Antibody Fv variants against a Streptomyces acyl carrier protein

The target is acyl carrier protein from Streptomyces: MTAYDTLKKIFVDDLKVPDDLIAPDATLKDIEFDSLALVELTVILERDLGVEIHEDELKELATLGDMARLVDERVAQAHA

The starting Fv, numbered sequentially along each chain: VH: QVQLQESGPGLVKPSETLSLTCTVSGFSVNKYNSHWVRQAPGKGLEWLGVIQRYGETFYNTPFTSRLTISVDTSKNQFSLKLSSVTAADTAVYYCARMDHSVLDHWGQGTLVTVSS VL: EIVLTQSPDFQSVTPKEKVTITCRASQSAYDVLHWYQQKPDQSPKLLIKHANELESGIPSRFSGSGSGTDFTLTINSLEAEDAATYYCQQGFSQPLTFGQGTKLEIK

Predicted starting complex, target first:
């Protein structure tokens, strides 16, 4: 399962984002994320993928596709 | 019928600001992400940046200090300003609409020449 | 940044032949890889979206395949009107990037 597929599942199942709002070119504003949702996402990412990503790093990303790339990079670093 | 049309001056002097407008019809500019792409003569396609449907902007790294993309919802238009141009900015400039991460409709393009 | 490398850069082809153009991404673009055709003095025209979805109004001789890092555009029986430059483009992650282009000419 790819980082993007994992993020999409987290958004839909855990964070209750409507599936039709999720696309690589979507922004945090498009999916109506606030600071609380970002903190919750960081907790889930550490729990499910074992990666530590701070909410400030997520806030500065342009799109969900960019977020998936960051997650992929951190997962790859954890295996190194 | 989805249409995009670029307009603006075809000749710009070095060090000045290149300014273009994209007029769209068949959709509302605030419902889609709006992109600018350029192509230097005989060269490939280069993404410049985007204004998202909610107004957020993202620019390709070489252009972050010189590029401004803006939108005028009341006129159903979005615009590009590129400051401090040089001959390297001579290109055909395209506006394009993004839908589901694909640039599905493009304007016809407008050539902008940077020359003294 | 996801770098897209097309192959070949140029190909001279005979009508009715099958043509294959490849696009390799430096990082996964998932399936968010699109193909465009550009004829001289025209804007790019969308052919294939999301790796393998044929755009409405595009002849069925065009097809796309691949995912991740390796993608292919196929023209199954080349027509004279298919002489053009073809670009792949990834829409997964910013900055959006294009391949360098593949120019097809008719022998």
């Amino acid at each position: 399962m790819t980082a993007y597929d994992t993020l999409k599942k987290i958004f839909v199942d855990d964070l209750k984002v409507p599936d039709d709002l999720i696309a690589p070119d979507a922004t945090l504003k498009d999916i109506e994320f606030d600071s609380l949702a970002l903190v919750e996402l960081t907790v889930i990412l550490e729990r499910d993928l074992g990666v530590e990503i701070h909410e400030d790093e997520l806030k500065e990303l342009a799109t969900l596709g960019d977020m998936a790339r960051l997650v992929d990079e951190r997962v790859a670093q954890a295996h190194a | 019928q989805v249409q995009l049309q670029e307009s603006g001056p075809g000749l710009v002097k070095p060090s000045e600001t290149l300014s273009l407008t994209c007029t769209v019809s068949g959709f509302s500019v605030n419902k889609y992400n709006s992109h600018w792409v350029r192509q230097a003569p005989g060269k490939g396609l280069e993404w410049l940046g985007v204004i998202q449907r909610y107004g957020e902007t993202f620019y390709n790294t070489p252009f972050t200090s010189r590029l401004t993309i803006s939108v005028d919802t009341s006129k159903n238009q979005f615009s590009l300003k590129l400051s401090s141009v040089t001959a390297a900015d001579t290109a055909v400039y395209y506006c394009a609409r993004m839908d589901h991460s694909v640039l599905d409709h493009w304007g016809q393009g407008t050539l902008v020449t940077v020359s003294s | 940044e996801i770098v897209l490398t097309q192959s070949p850069d140029f190909q001279s082809v005979t009508p009715k032949e099958k043509v294959t153009i490849t696009c390799r991404a430096s990082q996964s673009a998932y399936d968010v890889l699109h193909w465009y055709q550009q004829k001289p003095d025209q804007s790019p025209k969308l052919l294939i979206k999301h790796a393998n979805e044929l755009e409405s109004g595009i002849p069925s001789r065009f097809s796309g395949s691949g995912s991740g890092t390796d993608f292919t555009l196929t023209i199954n029986s080349l027509e004279a009107e298919d002489a053009a430059t073809y670009y792949c483009q990834q829409g997964f992650s910013q900055p959006l990037t294009f391949g360098q282009g593949t120019k097809l000419e008719i022998k």

Every structure and binding outcome here is predicted by computation, and none is measured.

With the starting design as the parent, what does Y to F at light position 30 do?

Prediction: The modelled interface deteriorates, so the parent stays. Light Y30 rests against target T2 and Y4 and hydrogen-bonds to target D72. The variant cannot be placed reliably, but losing the hydroxyl may matter because nothing else in this parent bonds to D72.

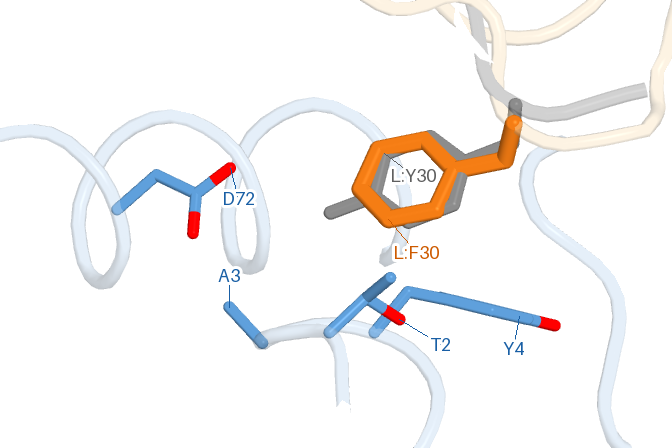
Y to F at light position 30, with the old side chain gray, the new one orange and target T2, Y4 and D72 blue. The close-ups each come from a single predicted structure, whose polar contacts are dashed; the description keeps to bonds found in a majority of the models.

How does S to A at heavy position 101 fare?

Prediction: Predicted affinity is about the same, and the edit is not kept. Heavy S101 hydrogen-bonds to target D25. Alanine lacks the hydroxyl but lies against target P24 and D25 and bonds to D25 through its backbone. Elsewhere, heavy E56 loses its hold on target T27.

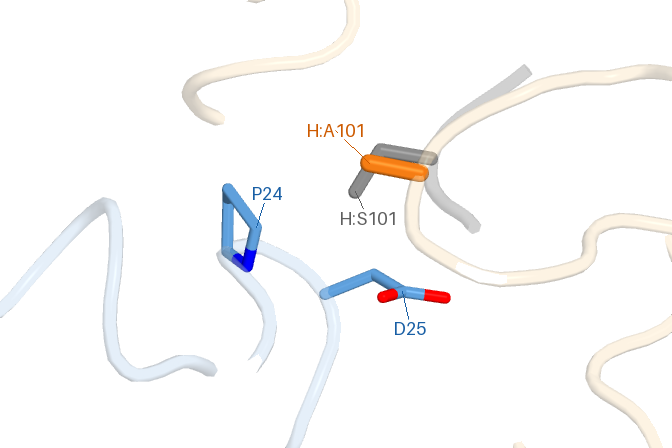
S to A at heavy position 101, beside target P24 and D25.

What follows from E to T at heavy position 56 together with S to F at heavy position 101?

Prediction: The modelled interface deteriorates sharply, and both edits are dropped. The old side chains hydrogen-bond to target T27 and D25 respectively, while the variant has no dependable placement. Threonine may be too short or phenylalanine too bulky, but their effects cannot be separated.

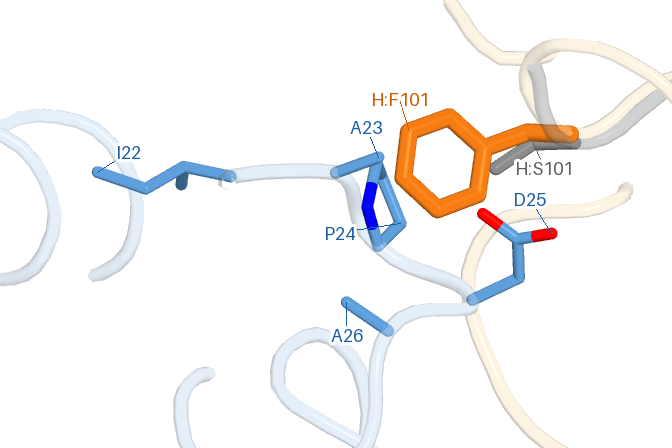
S to F at heavy position 101, laid onto the parent's pose near target I22 to A26.

What happens with F to L at light position 92?

Prediction: Predicted affinity is higher, and this variant becomes the parent. Light F92 contacts target Y4, P24, G65 and A68, whereas leucine meets G65 and R69. Hydrogen bonds appear from light Q27 to target R69 and from light Y30 to the backbone of target A68, and heavy S101 reaches target P24. The smaller side chain may let neighbouring loops settle closer.

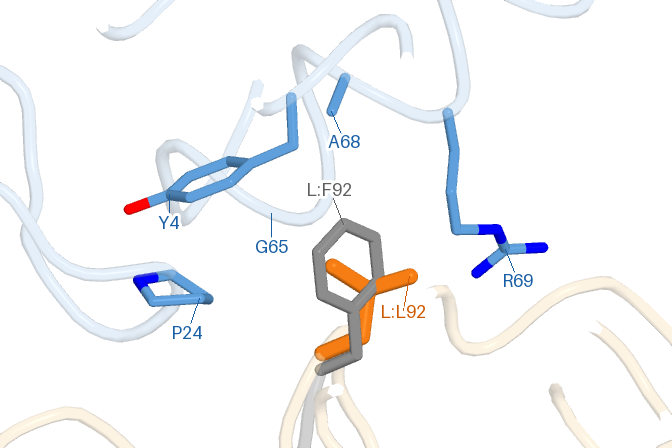
F to L at light position 92, among target Y4, P24, G65, A68 and R69.

What about S to K at heavy position 101 with S to D at light position 93?

Prediction: The pair gives far lower predicted affinity and is discarded. In the parent, heavy S101 hydrogen-bonds to target D25, and light S93 to target D66 and R69. The new charges might seem to complement D25 and R69, yet no reliable binding pose emerges. Either site may lack room for a larger, charged group.

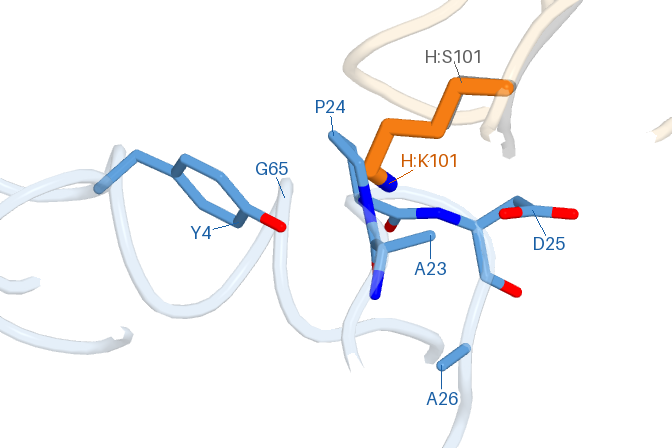
S to K at heavy position 101, laid onto the parent's pose near target A23, P24 and D25.

What is the effect of H to Q at heavy position 100?

Prediction: The modelled interface holds level, and the parent keeps histidine. Heavy H100 leans on target A23, while glutamine only grazes target I22, A23 and D25. The backbone of heavy Y54 gains a hydrogen bond to target K29, which may offset the looser contact.

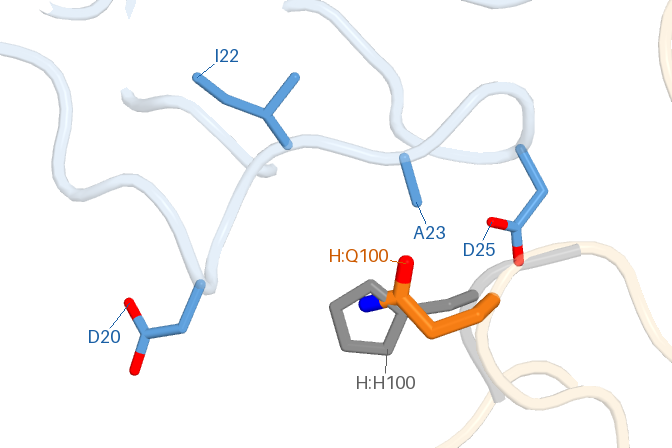
H to Q at heavy position 100, near target I22, A23 and D25.

How does Y to M at heavy position 54 compare with the parent?

Prediction: The modelled interface improves, and methionine is carried forward. Heavy Y54 lies against target K29 and D30, and methionine against K29 alone. A flexible nonpolar chain may suit the hydrocarbon stem of that lysine, though the contacts themselves do not explain the gain.

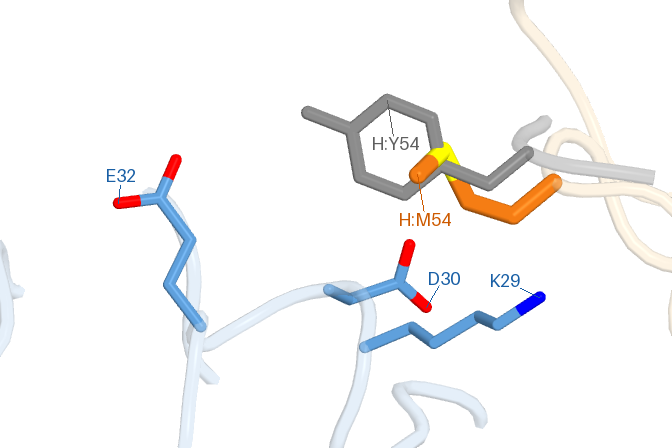
Y to M at heavy position 54, beside target K29, D30 and E32.

What does S to R at light position 93 do?

Prediction: Predicted affinity is much lower, so serine stays. Light S93 hydrogen-bonds to target D66 and R69, and the variant yields no trustworthy pose. A long, positive side chain plausibly crowds this spot and repels R69.

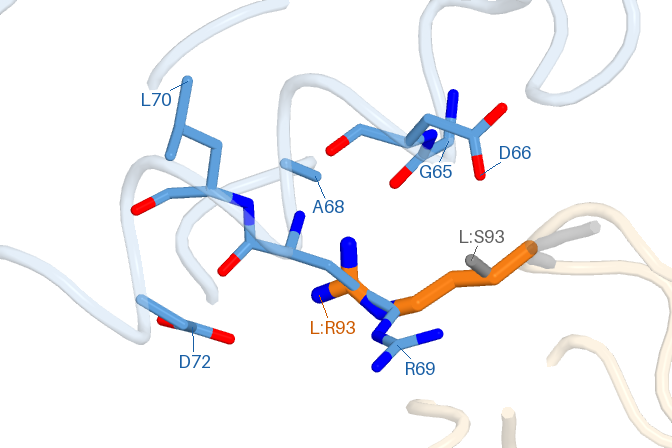
S to R at light position 93, laid onto the parent's pose near target D66, R69 and D72.

With light L92 and heavy M54 in the parent, how does S to A at heavy position 101 fare?

Prediction: Here predicted affinity is higher, and alanine joins the parent. Both residues touch target P24 and bond through their backbone to target D25, but alanine trades a further hydrogen bond for close contact with D25. Unlike in the earlier alanine variant, heavy E56 keeps its hold on target T27, which may be why the same edit now helps.

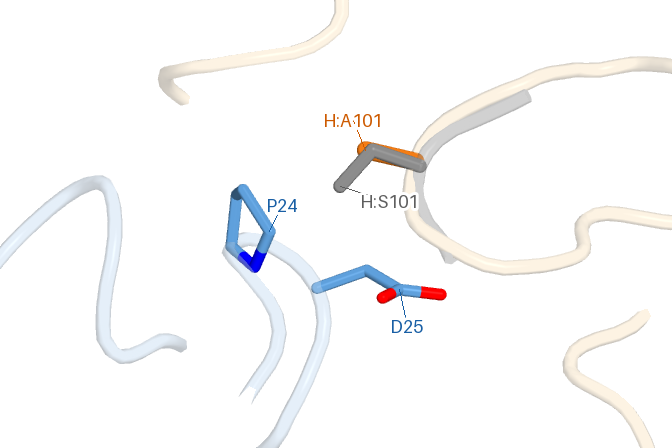
S to A at heavy position 101, with target P24 and D25.

What comes of S to H at light position 93?

Prediction: The modelled interface deteriorates, leaving the parent unchanged. Light S93 bonds to target D66 and touches target R69, and histidine bonds to both. However, light Q94 loses its backbone bond to D66, and heavy R53 its salt bridge to target D30. New heavy-chain hydrogen bonds to target K29 and D30 apparently do not make up for this.

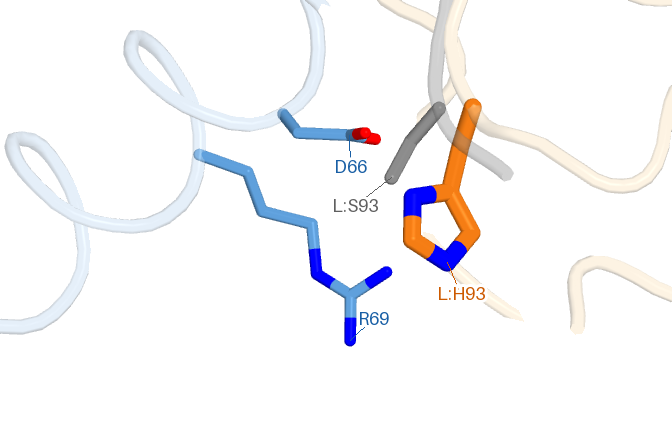
S to H at light position 93, beside target D66 and R69.

What happens with E to N at heavy position 56?

Prediction: Predicted affinity is far lower, and glutamate is retained. Heavy E56 hydrogen-bonds to target T27 and lies along T27 and K29, whereas the shorter, neutral asparagine only brushes K29. Heavy Q52 also loses its bond to the target D25 backbone, heavy F58 leaves T27, and light S93 eases away from target R69. Glutamate's reach, and perhaps its charge near K29, seems to steady the wider interface.

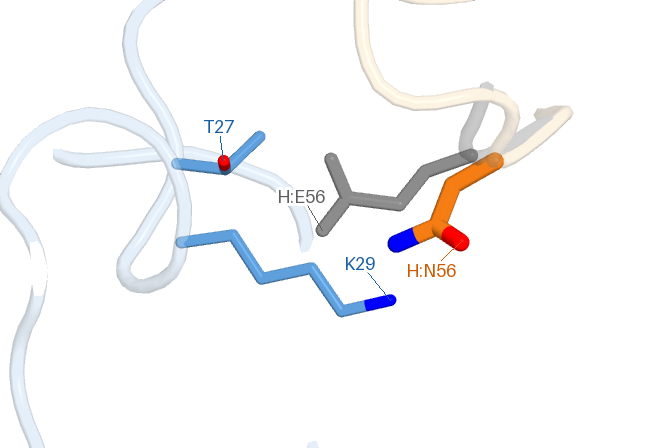
E to N at heavy position 56, near target T27 and K29.

How does S to V at light position 93 compare?

Prediction: There is little change in predicted affinity, and the parent stands. Valine replaces serine's hydrogen bond to target D66 with nonpolar contact against D66 and R69, while light I2 and L92 lose touch with target R69. A hydrogen bond from this side chain therefore appears dispensable.

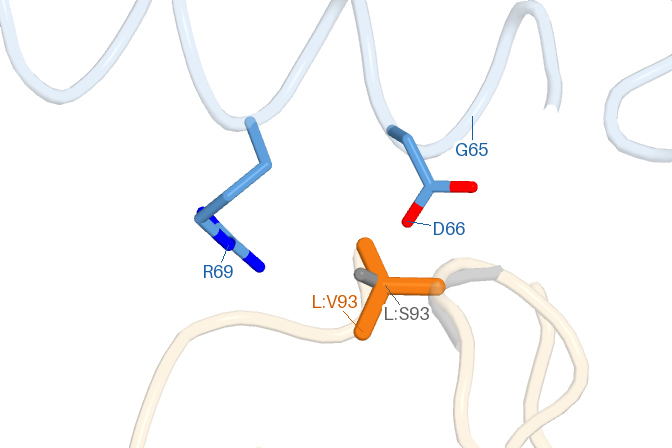
S to V at light position 93, beside target G65, D66 and R69.

What follows from Q to L at heavy position 52 with S to T at light position 93?

Prediction: The modelled interface deteriorates greatly, and neither edit is kept. Leucine still touches target T27 but cannot make glutamine's hydrogen bond to the target D25 backbone. Heavy N33 also loses its bond to D25, and heavy E56 its contacts with T27. Threonine bonds to target R69 where serine bonds to target D66. The disrupted heavy-chain network is the likelier cause, although neither edit is tested alone.

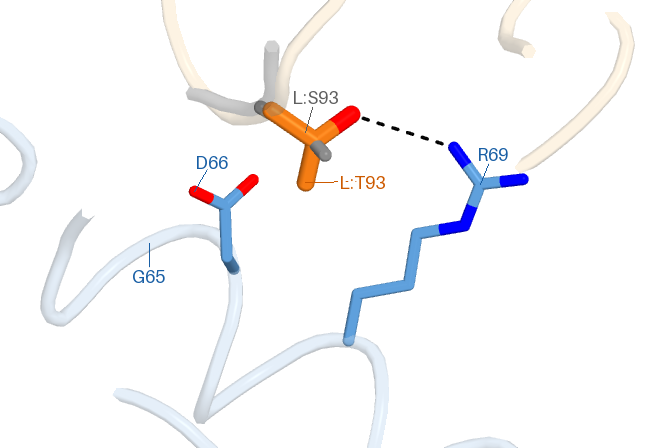
S to T at light position 93, beside target G65, D66 and R69.

What is the effect of F to M at heavy position 58?

Prediction: This variant has lower predicted affinity and is set aside. Heavy F58 spans target T27 and A62, but methionine reaches only A62, and heavy E56 slips off target K29. The broad, rigid ring probably covers this surface better.

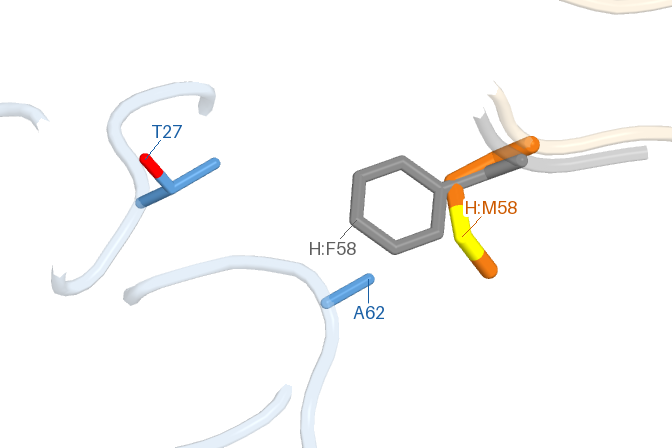
F to M at heavy position 58, with target T27 and A62.

What about Q to Y at light position 27 together with Y to F at light position 30?

Prediction: The modelled interface improves, and both edits enter the parent. Light Q27 hydrogen-bonds to target R69, whereas tyrosine lies against target R69 and E73 and bonds to D72 and the E73 backbone. Light F30 gives up hydrogen bonds to target A68 and D72 but still contacts them, along with T2 and Y4. Light I2, L92 and S93 no longer press against R69. Since the edit at position 30 is unfavorable alone in the starting design, light Y27 may compensate by taking over the bond to D72.

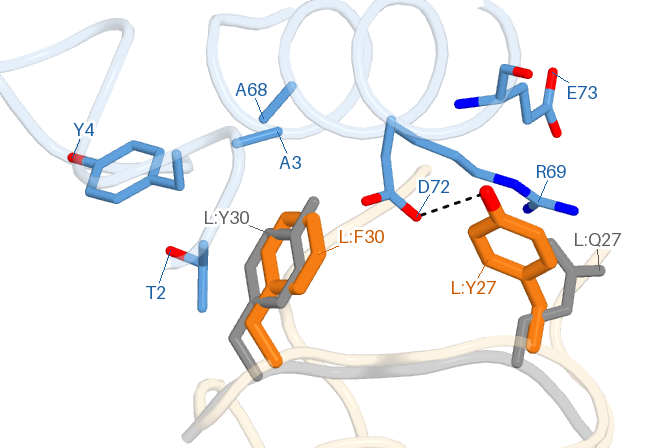
Q to Y at light position 27 and Y to F at light position 30, with target T2, Y4, A68, R69, D72 and E73.

What does A to N at heavy position 101 do?

Prediction: Predicted affinity is lower, so alanine stays. Asparagine keeps the contact with target P24 and the backbone bond to target D25, but loses alanine's snug fit against D25. Heavy N33 loses its bond to the D25 backbone. Around target D30, heavy Q52 and R53 gain hydrogen bonds, but the R53 salt bridge breaks and heavy E56 brings a like charge close. The larger side chain may shift the heavy chain unfavorably.

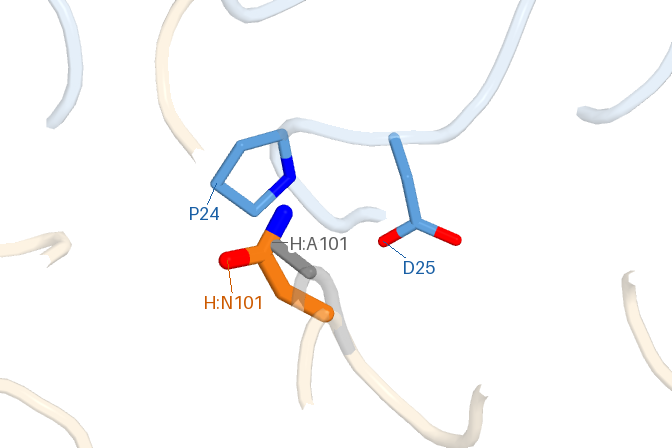
A to N at heavy position 101, beside target P24 and D25.

The best design overall carries heavy M54 and A101 with light Y27, F30 and L92. Its interface is confidently modelled, and its predicted affinity is far higher than that of the starting design.

Its sequence: VH: QVQLQESGPGLVKPSETLSLTCTVSGFSVNKYNSHWVRQAPGKGLEWLGVIQRMGETFYNTPFTSRLTISVDTSKNQFSLKLSSVTAADTAVYYCARMDHAVLDHWGQGTLVTVSS VL: EIVLTQSPDFQSVTPKEKVTITCRASYSAFDVLHWYQQKPDQSPKLLIKHANELESGIPSRFSGSGSGTDFTLTINSLEAEDAATYYCQQGLSQPLTFGQGTKLEIK

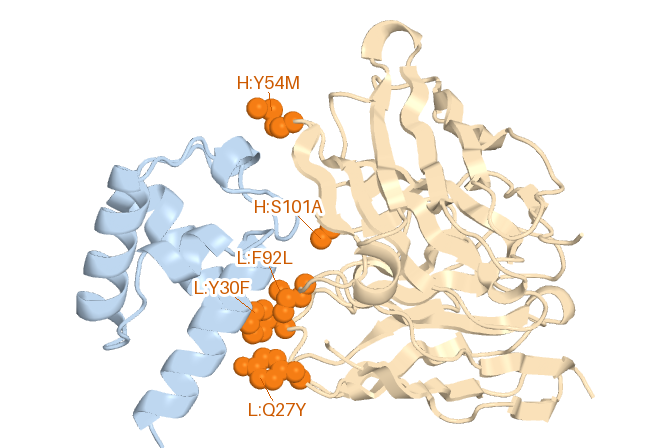
The whole final complex, with the target pale blue, the binder pale orange and the side chains that differ from the start as orange spheres.

What, then, does this target want from a binder? On the heavy chain, the predictions favor a polar network: N33 and Q52 bonding to target D25, E56 reaching target T27 and K29, and R53 pairing with target D30. Around it they favor an aromatic ring at heavy 58, methionine at heavy 54 and a small residue at heavy 101, with alanine best once light L92 and heavy M54 are present. Heavy 100 accepts either histidine or glutamine.

On the light chain, they favor leucine over phenylalanine at 92, a ring at 30 against target T2 and Y4, and a tyrosine that bonds to target D72, best supplied by Y27 alongside F30. Light 93, facing target D66 and R69, suits a compact serine or valine, while the backbone of light Q94 bonds to D66. The predictions weigh against arginine or histidine at light 93, larger residues at heavy 101, a shorter, neutral residue at heavy 56, and edits that gain a local contact while disturbing the network around target D25, T27 and D30.